# Reading an antibody interface with a Flavobacterium lipocalin-like protein

The target is a lipocalin-like domain-containing protein from Flavobacterium, and the binder is an antibody variable fragment.

Target sequence: MKKTALLFSLFLLLSSCSTTNKIGSAENALNGKWNWVSSSGGFIGKTITPASENKKTILEISNSTIKKYENGNLIFESKYAIKEEPSIYGNERKMILFENDMPKQSFEVKDNKLYLSEECNDCYQSEYVRLK

Starting antibody: VH: EVKLVESGGGLVKPGGSLKLSCAASGFNSLAWRMSWIRQTPEKRLEWVATIMQNGLGIYYPDSVKGRFTISKDNARNTLYLQMSSLRSGDTALYYCTRDTYSSNGIAVWGQGTTVTVSS VL: DVLMTQTPLSLPVSLGDQASISCRSSQSLLDKNGNNLLEWYLQKPGQSPKLLIYKASNRASGVPDRFSGSGSGTDFTLKISRVEAEDLGVYYCFQSAHLPLTFGSGTKLEIK

The site consists largely of loops. Target Phe43, Ile44, Ile48 and Tyr124 offer nonpolar surface, as do Met102 and Pro103, while the loop from Glu118 to Cys123 offers hydrogen-bonding partners.

Antibody residues are labelled heavy or light; all others belong to the target. Numbering runs sequentially along each chain rather than following an antibody convention. All structures and changes in binding here are computed predictions, not measurements.

## 1. Heavy Arg33 and heavy Tyr59

This design has serine in place of heavy Arg33 and valine in place of heavy Tyr59. The arginine hydrogen-bonds to the backbone of Asn121. The tyrosine lies against Gly42, Phe43 and Ile44 and hydrogen-bonds to the Phe43 backbone.

The result is far inferior by the score, so the start remains the running best. No binding arrangement is predicted with confidence. Both shorter side chains probably give up anchoring contacts, though their effects cannot be separated.

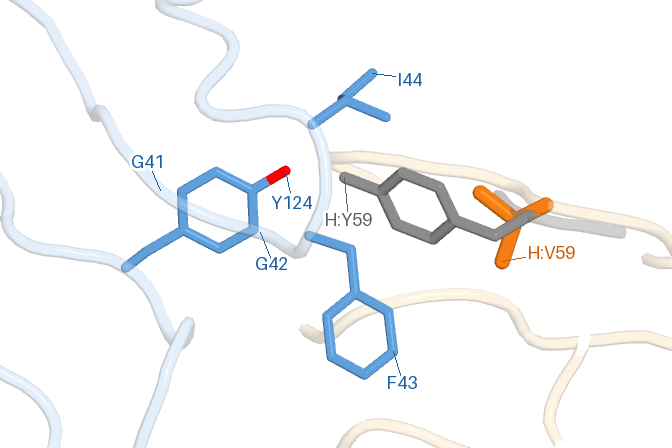
Valine (orange) in place of heavy Tyr59 (gray), with target residues including Gly42, Phe43 and Ile44 in blue. These views use one predicted model apiece and draw its polar contacts as dashes; a bond that most other predictions lack is treated as absent in the text.

## 2. Heavy Trp32 and light Asn33

Lysine goes in place of heavy Trp32, which rests on Pro103, and methionine in place of light Asn33, which has no consistent partner.

Predicted binding is about the same, and neither substitution is kept. The antibody sits differently, with neither new residue steadily touching the target. Given that shift, the tie says little about the tryptophan's value in the original arrangement.

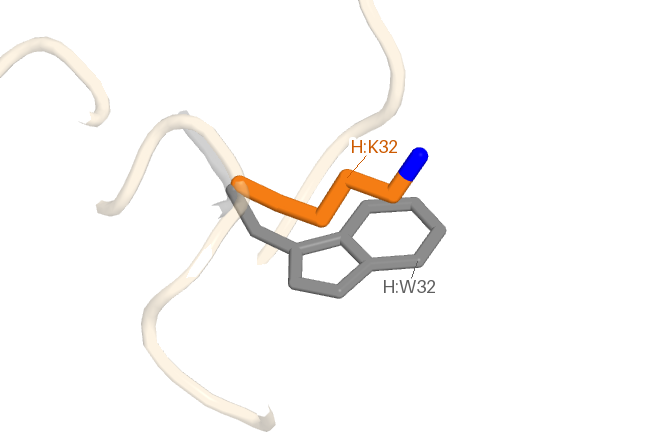
Lysine in place of heavy Trp32, with the old binder laid onto the new pose and no target residue near enough to draw.

## 3. Heavy Ser102 and light Asn33

Here tyrosine stands in place of heavy Ser102, which grazes Lys104 and Glu119, and isoleucine in place of light Asn33, which makes no lasting contact.

This design is expected to be a weaker binder and is dropped. Its placement on the target is uncertain. A bulky ring may fit poorly where serine sat, but the isoleucine could also contribute.

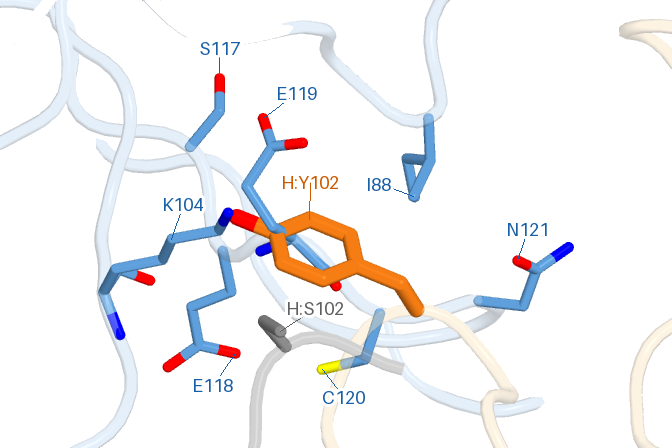
Tyrosine in place of heavy Ser102, laid onto the earlier pose beside target Lys104, Glu119 and Cys120.

## 4. Heavy Asn54 and heavy Tyr101

The substitutions are isoleucine in place of heavy Asn54, which brushes Lys55 and Lys68, and methionine in place of heavy Tyr101, which presses against Met102, Pro103 and Lys104.

By the score this is far inferior, and the running best stands. No reliable complex emerges. A nonpolar group beside two lysines may be costly, as may the exchange of the ring for methionine.

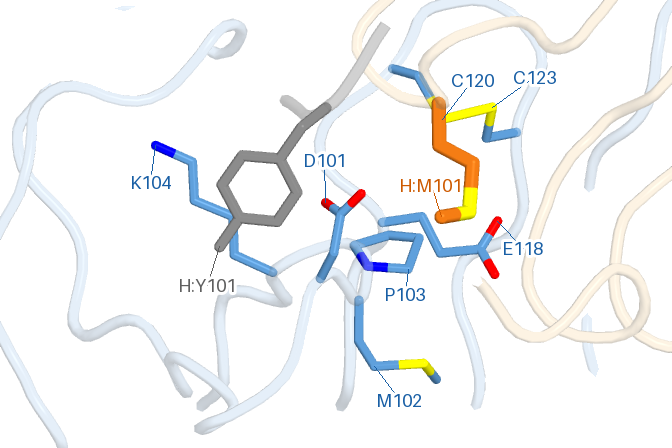
Methionine in place of heavy Tyr101, laid onto the earlier pose near target Met102, Pro103 and Lys104.

## 5. Heavy Ala31 and light Asn35

This design puts phenylalanine in place of heavy Ala31, which touches Met102, and tyrosine in place of light Asn35, which lacks a regular contact.

It is expected to be a stronger binder and becomes the running best. The phenylalanine keeps Met102 and also reaches Phe76, while the tyrosine skims Ile88 and Asn121. Fuller coverage of a hydrophobic patch is a plausible reason, although either ring could supply the gain.

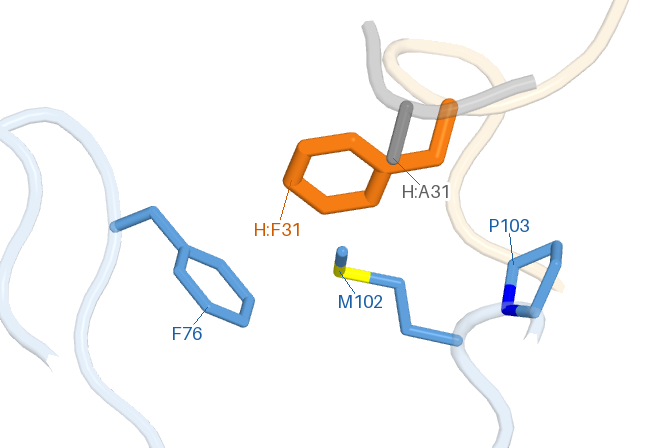
Phenylalanine in place of heavy Ala31, with target Phe76, Met102 and Pro103.

## 6. Heavy Arg33 and heavy Tyr101

Tryptophan goes in place of heavy Arg33, the partner of the Asn121 backbone. Aspartate goes in place of heavy Tyr101, which now lies against Pro103 and Lys104 and hydrogen-bonds to the latter's backbone.

A much weaker binder is expected, and the design is discarded without a trustworthy pose. Both a small and a large replacement for heavy Arg33 have now accompanied steep losses. Its reach and hydrogen bonding may matter, though neither substitution came alone.

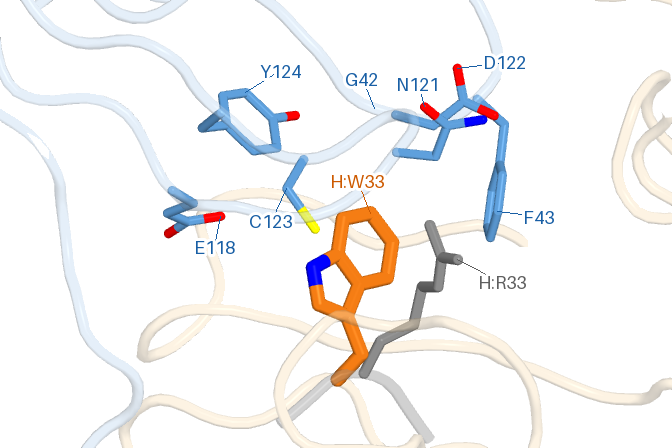
Tryptophan in place of heavy Arg33, with target Phe43, Asn121, Asp122 and Tyr124.

## 7. Heavy Leu56 and light Ser96

Valine stands in place of heavy Leu56, which contacts Ile48, and aspartate in place of light Ser96, which just reaches Asp122.

The design is inferior by the score and is set aside. Valine contacts Ile48 and Tyr124, and heavy Met52 gains Cys123, but the aspartate finds no stable partner. Heavy Arg33 loses its bond to Asn121, and heavy Thr50 leaves Phe43. Repulsion between the new aspartate and Asp122 may unsettle this region.

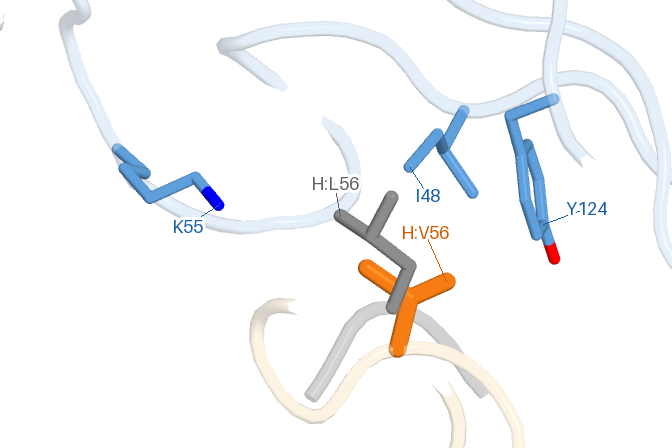
Valine in place of heavy Leu56, with target Ile48, Lys55 and Tyr124.

## 8. Heavy Tyr101 and light Leu99

This design has glycine in place of heavy Tyr101, the neighbour of Pro103 and Lys104, and methionine in place of light Leu99, which sits against Phe43.

The score is essentially unchanged, and the running best is retained. Methionine keeps Phe43, while glycine only grazes Cys120, Asn121 and Cys123. Heavy Trp32 gains a hydrogen bond to the Asp101 backbone, heavy Ser102 gains one to Asp122, and heavy Thr100 meets Pro103. These may offset the missing ring and the contacts lost by heavy Arg33, heavy Thr50 and heavy Ser103.

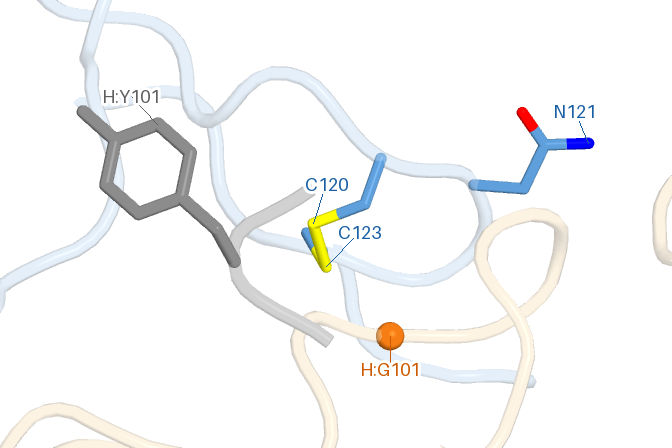
Glycine in place of heavy Tyr101, with the old binder laid onto the new pose near target Cys120, Asn121 and Cys123.

## 9. Heavy Ser102 and heavy Asn104

Glutamate goes in place of heavy Ser102, now in faint contact with Glu119, Cys120 and Asn121, and aspartate in place of heavy Asn104, which brushes Asn121.

Far superior by the score, this becomes the running best. The aspartate nestles against Cys120 and Asn121 and hydrogen-bonds to the Asn121 backbone, whereas the glutamate has no consistent partner. Light Asp31 also gains a bond to Asn121, while heavy Ser103 loses Cys120. Carboxylates accept hydrogen bonds well, so a better hold on this loop is a likely explanation, though the credit belongs to the pair.

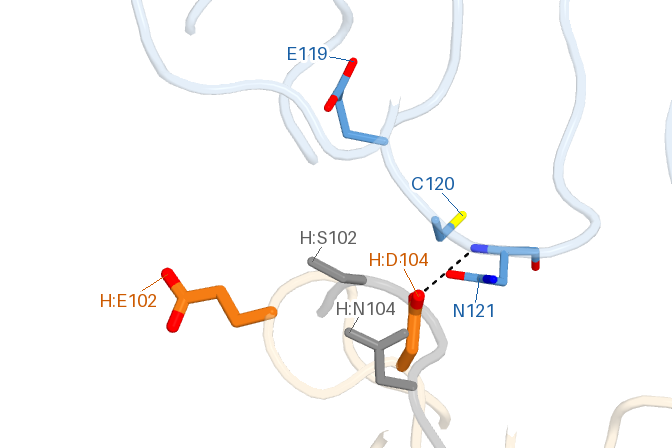
Glutamate in place of heavy Ser102 and aspartate in place of heavy Asn104, with target Glu119, Cys120 and Asn121.

## 10. Heavy Thr50 and light Asn33

Leucine stands in place of heavy Thr50, which contacts Phe43, and isoleucine in place of light Asn33, which now skims Tyr89.

The expectation is a weaker binder, so neither is carried forward. Leucine keeps Phe43, isoleucine meets Ile88 and Tyr89, and heavy Trp32 and heavy Met52 add contacts. However, heavy Tyr59 loses Gly42 and Ile44. The larger leucine may nudge the Phe43 loop away from that tyrosine, outweighing the added packing.

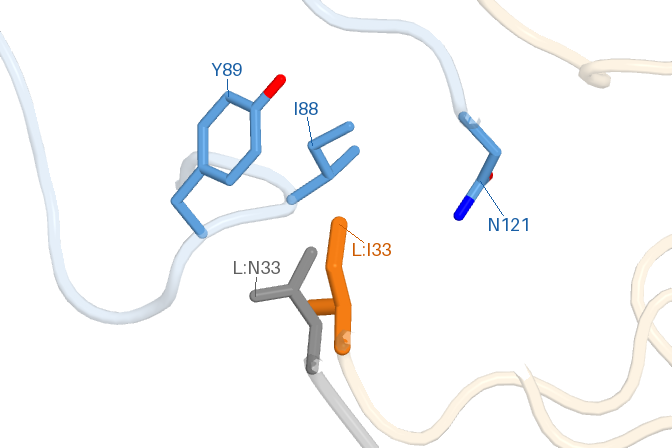
Isoleucine in place of light Asn33, with target Ile88, Tyr89 and Asn121.

## 11. Heavy Asn54 and light Asp31

The substitutions are glutamate in place of heavy Asn54, which grazes Lys68 and Glu118, and asparagine in place of light Asp31, which hydrogen-bonds to Asn121.

This design is superior by the score and takes over as the running best. Asparagine preserves the bond, and glutamate forms a salt bridge with Lys68 despite lying near the like charges of Glu70 and Glu118. The attraction may outweigh that repulsion, although removing the light-chain charge could also help.

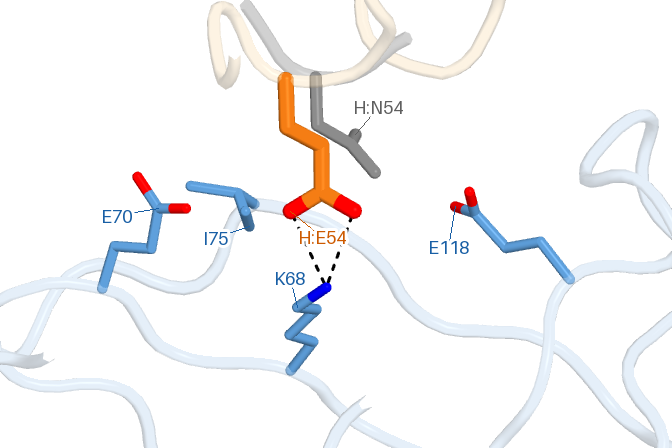
Glutamate in place of heavy Asn54, with target Lys68, Glu70 and Glu118.

## 12. Heavy Tyr101 and light Ala97

Asparagine goes in place of heavy Tyr101, now resting on Pro103 alone, and leucine in place of light Ala97, which has no regular contact.

Binding is expected to stay about level, and the running best holds. Asparagine brushes Met102, Pro103 and Lys104, leucine just reaches Phe43 and Asp122, and heavy Thr50 loses Phe43. This second tie without heavy Tyr101 suggests that its ring is dispensable.

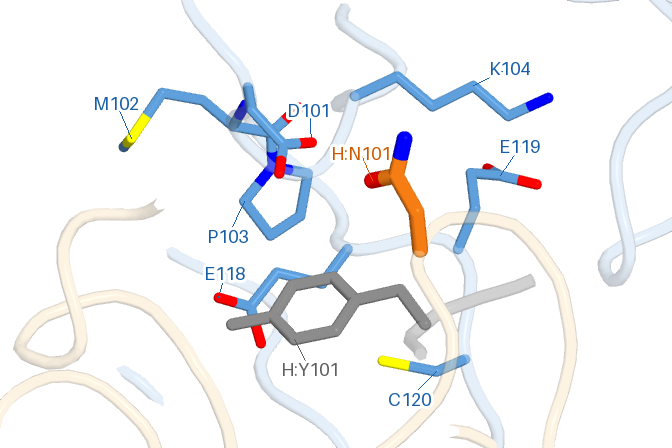
Asparagine in place of heavy Tyr101, with target Met102, Pro103 and Lys104.

## 13. Heavy Asn28 and light Leu99

This design puts tryptophan in place of both heavy Asn28, which skims Ile75, and light Leu99, which lies against Phe43.

It is inferior by the score and is not kept. Heavy Trp28 finds no steady partner. Light Trp99 contacts Phe43, as heavy Trp47 now does, but heavy Tyr59 loses Ile44 and heavy Asp104 loses a hydrogen bond to Asn121. Since methionine appeared tolerable at light position 99, the bulkier ring may be crowding its neighbours.

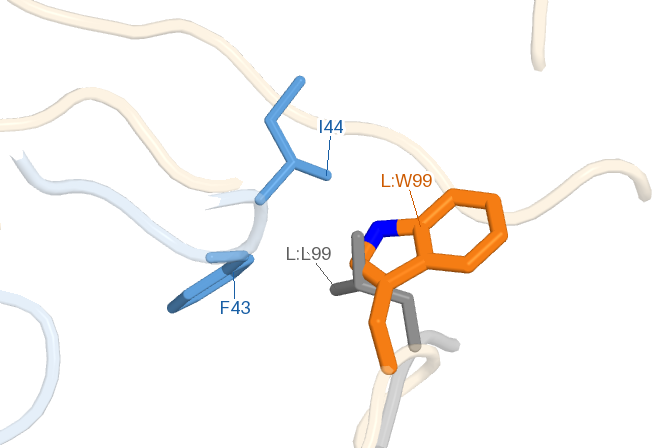
Tryptophan in place of light Leu99, with target Phe43 and Ile44.

## 14. Heavy Trp32 and heavy Tyr59

Isoleucine stands in place of heavy Trp32, which rests on Pro103, and valine in place of heavy Tyr59, which spans Gly42 to Ile44 and bonds to the Phe43 backbone.

A weaker binder is expected, leaving the running best unchanged. Isoleucine scarcely reaches Pro103, and valine retains only packing against Phe43. Heavy Met52 gains contact with Phe43 as heavy Thr50 loses it. Valine's short reach and lack of a hydroxyl could explain both this loss and that of design 1, though each had a second substitution.

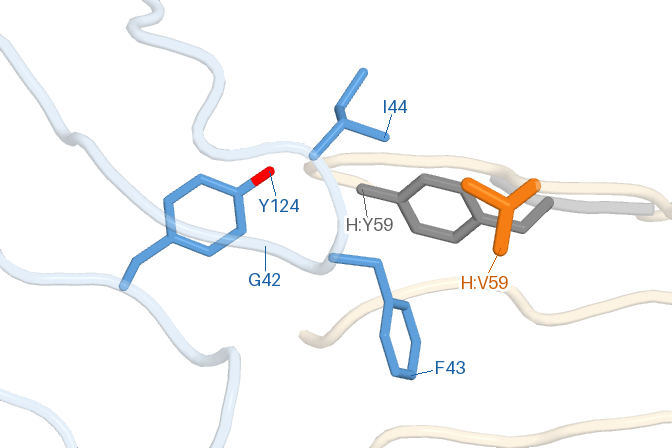
Valine in place of heavy Tyr59, with target Gly42, Phe43, Ile44 and Tyr124.

## The resulting antibody

Design 11 is the overall best and is expected to be a much stronger binder than the start. It carries heavy Phe31, Glu54, Glu102 and Asp104, with light Asn31 and Tyr35. In its confidently predicted interface, light Tyr35 lies against Ile88 and hydrogen-bonds to its backbone.

Final antibody: VH: EVKLVESGGGLVKPGGSLKLSCAASGFNSLFWRMSWIRQTPEKRLEWVATIMQEGLGIYYPDSVKGRFTISKDNARNTLYLQMSSLRSGDTALYYCTRDTYESDGIAVWGQGTTVTVSS VL: DVLMTQTPLSLPVSLGDQASISCRSSQSLLNKNGYNLLEWYLQKPGQSPKLLIYKASNRASGVPDRFSGSGSGTDFTLKISRVEAEDLGVYYCFQSAHLPLTFGSGTKLEIK

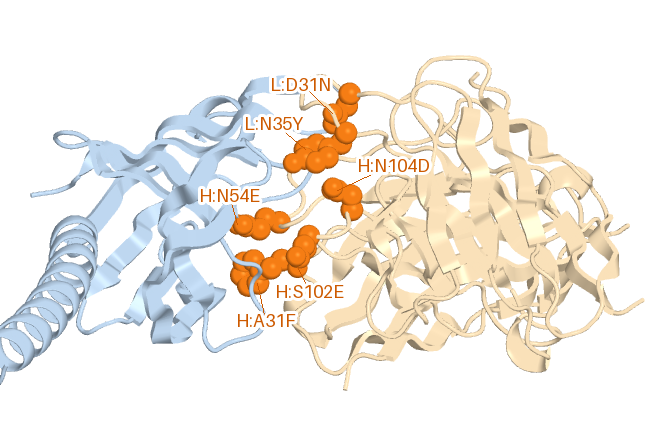
The whole final complex, with the target pale blue, the binder pale orange and side chains that differ from the start as orange spheres.

## What this target wants

The predictions favor surrounding target Phe43 with the ring and hydroxyl of heavy Tyr59 and the modest side chains of heavy Thr50, light Leu99 and light Leu101. Nonpolar heavy Met52 and heavy Leu56 cover Tyr124, while aromatics at heavy positions 31 and 32 cover Phe76, Met102 and Pro103.

They also favor hydrogen-bonding partners for Asn121, supplied by heavy Arg33, heavy Asp104 and light Asn31, and an acid at heavy position 54 facing Lys68. Heavy position 101 appears more forgiving.

They argue against replacing heavy Arg33, shortening heavy Tyr59, crowding Phe43 or placing an acid beside Asp122. Because substitutions came in pairs, each of these preferences remains an inference.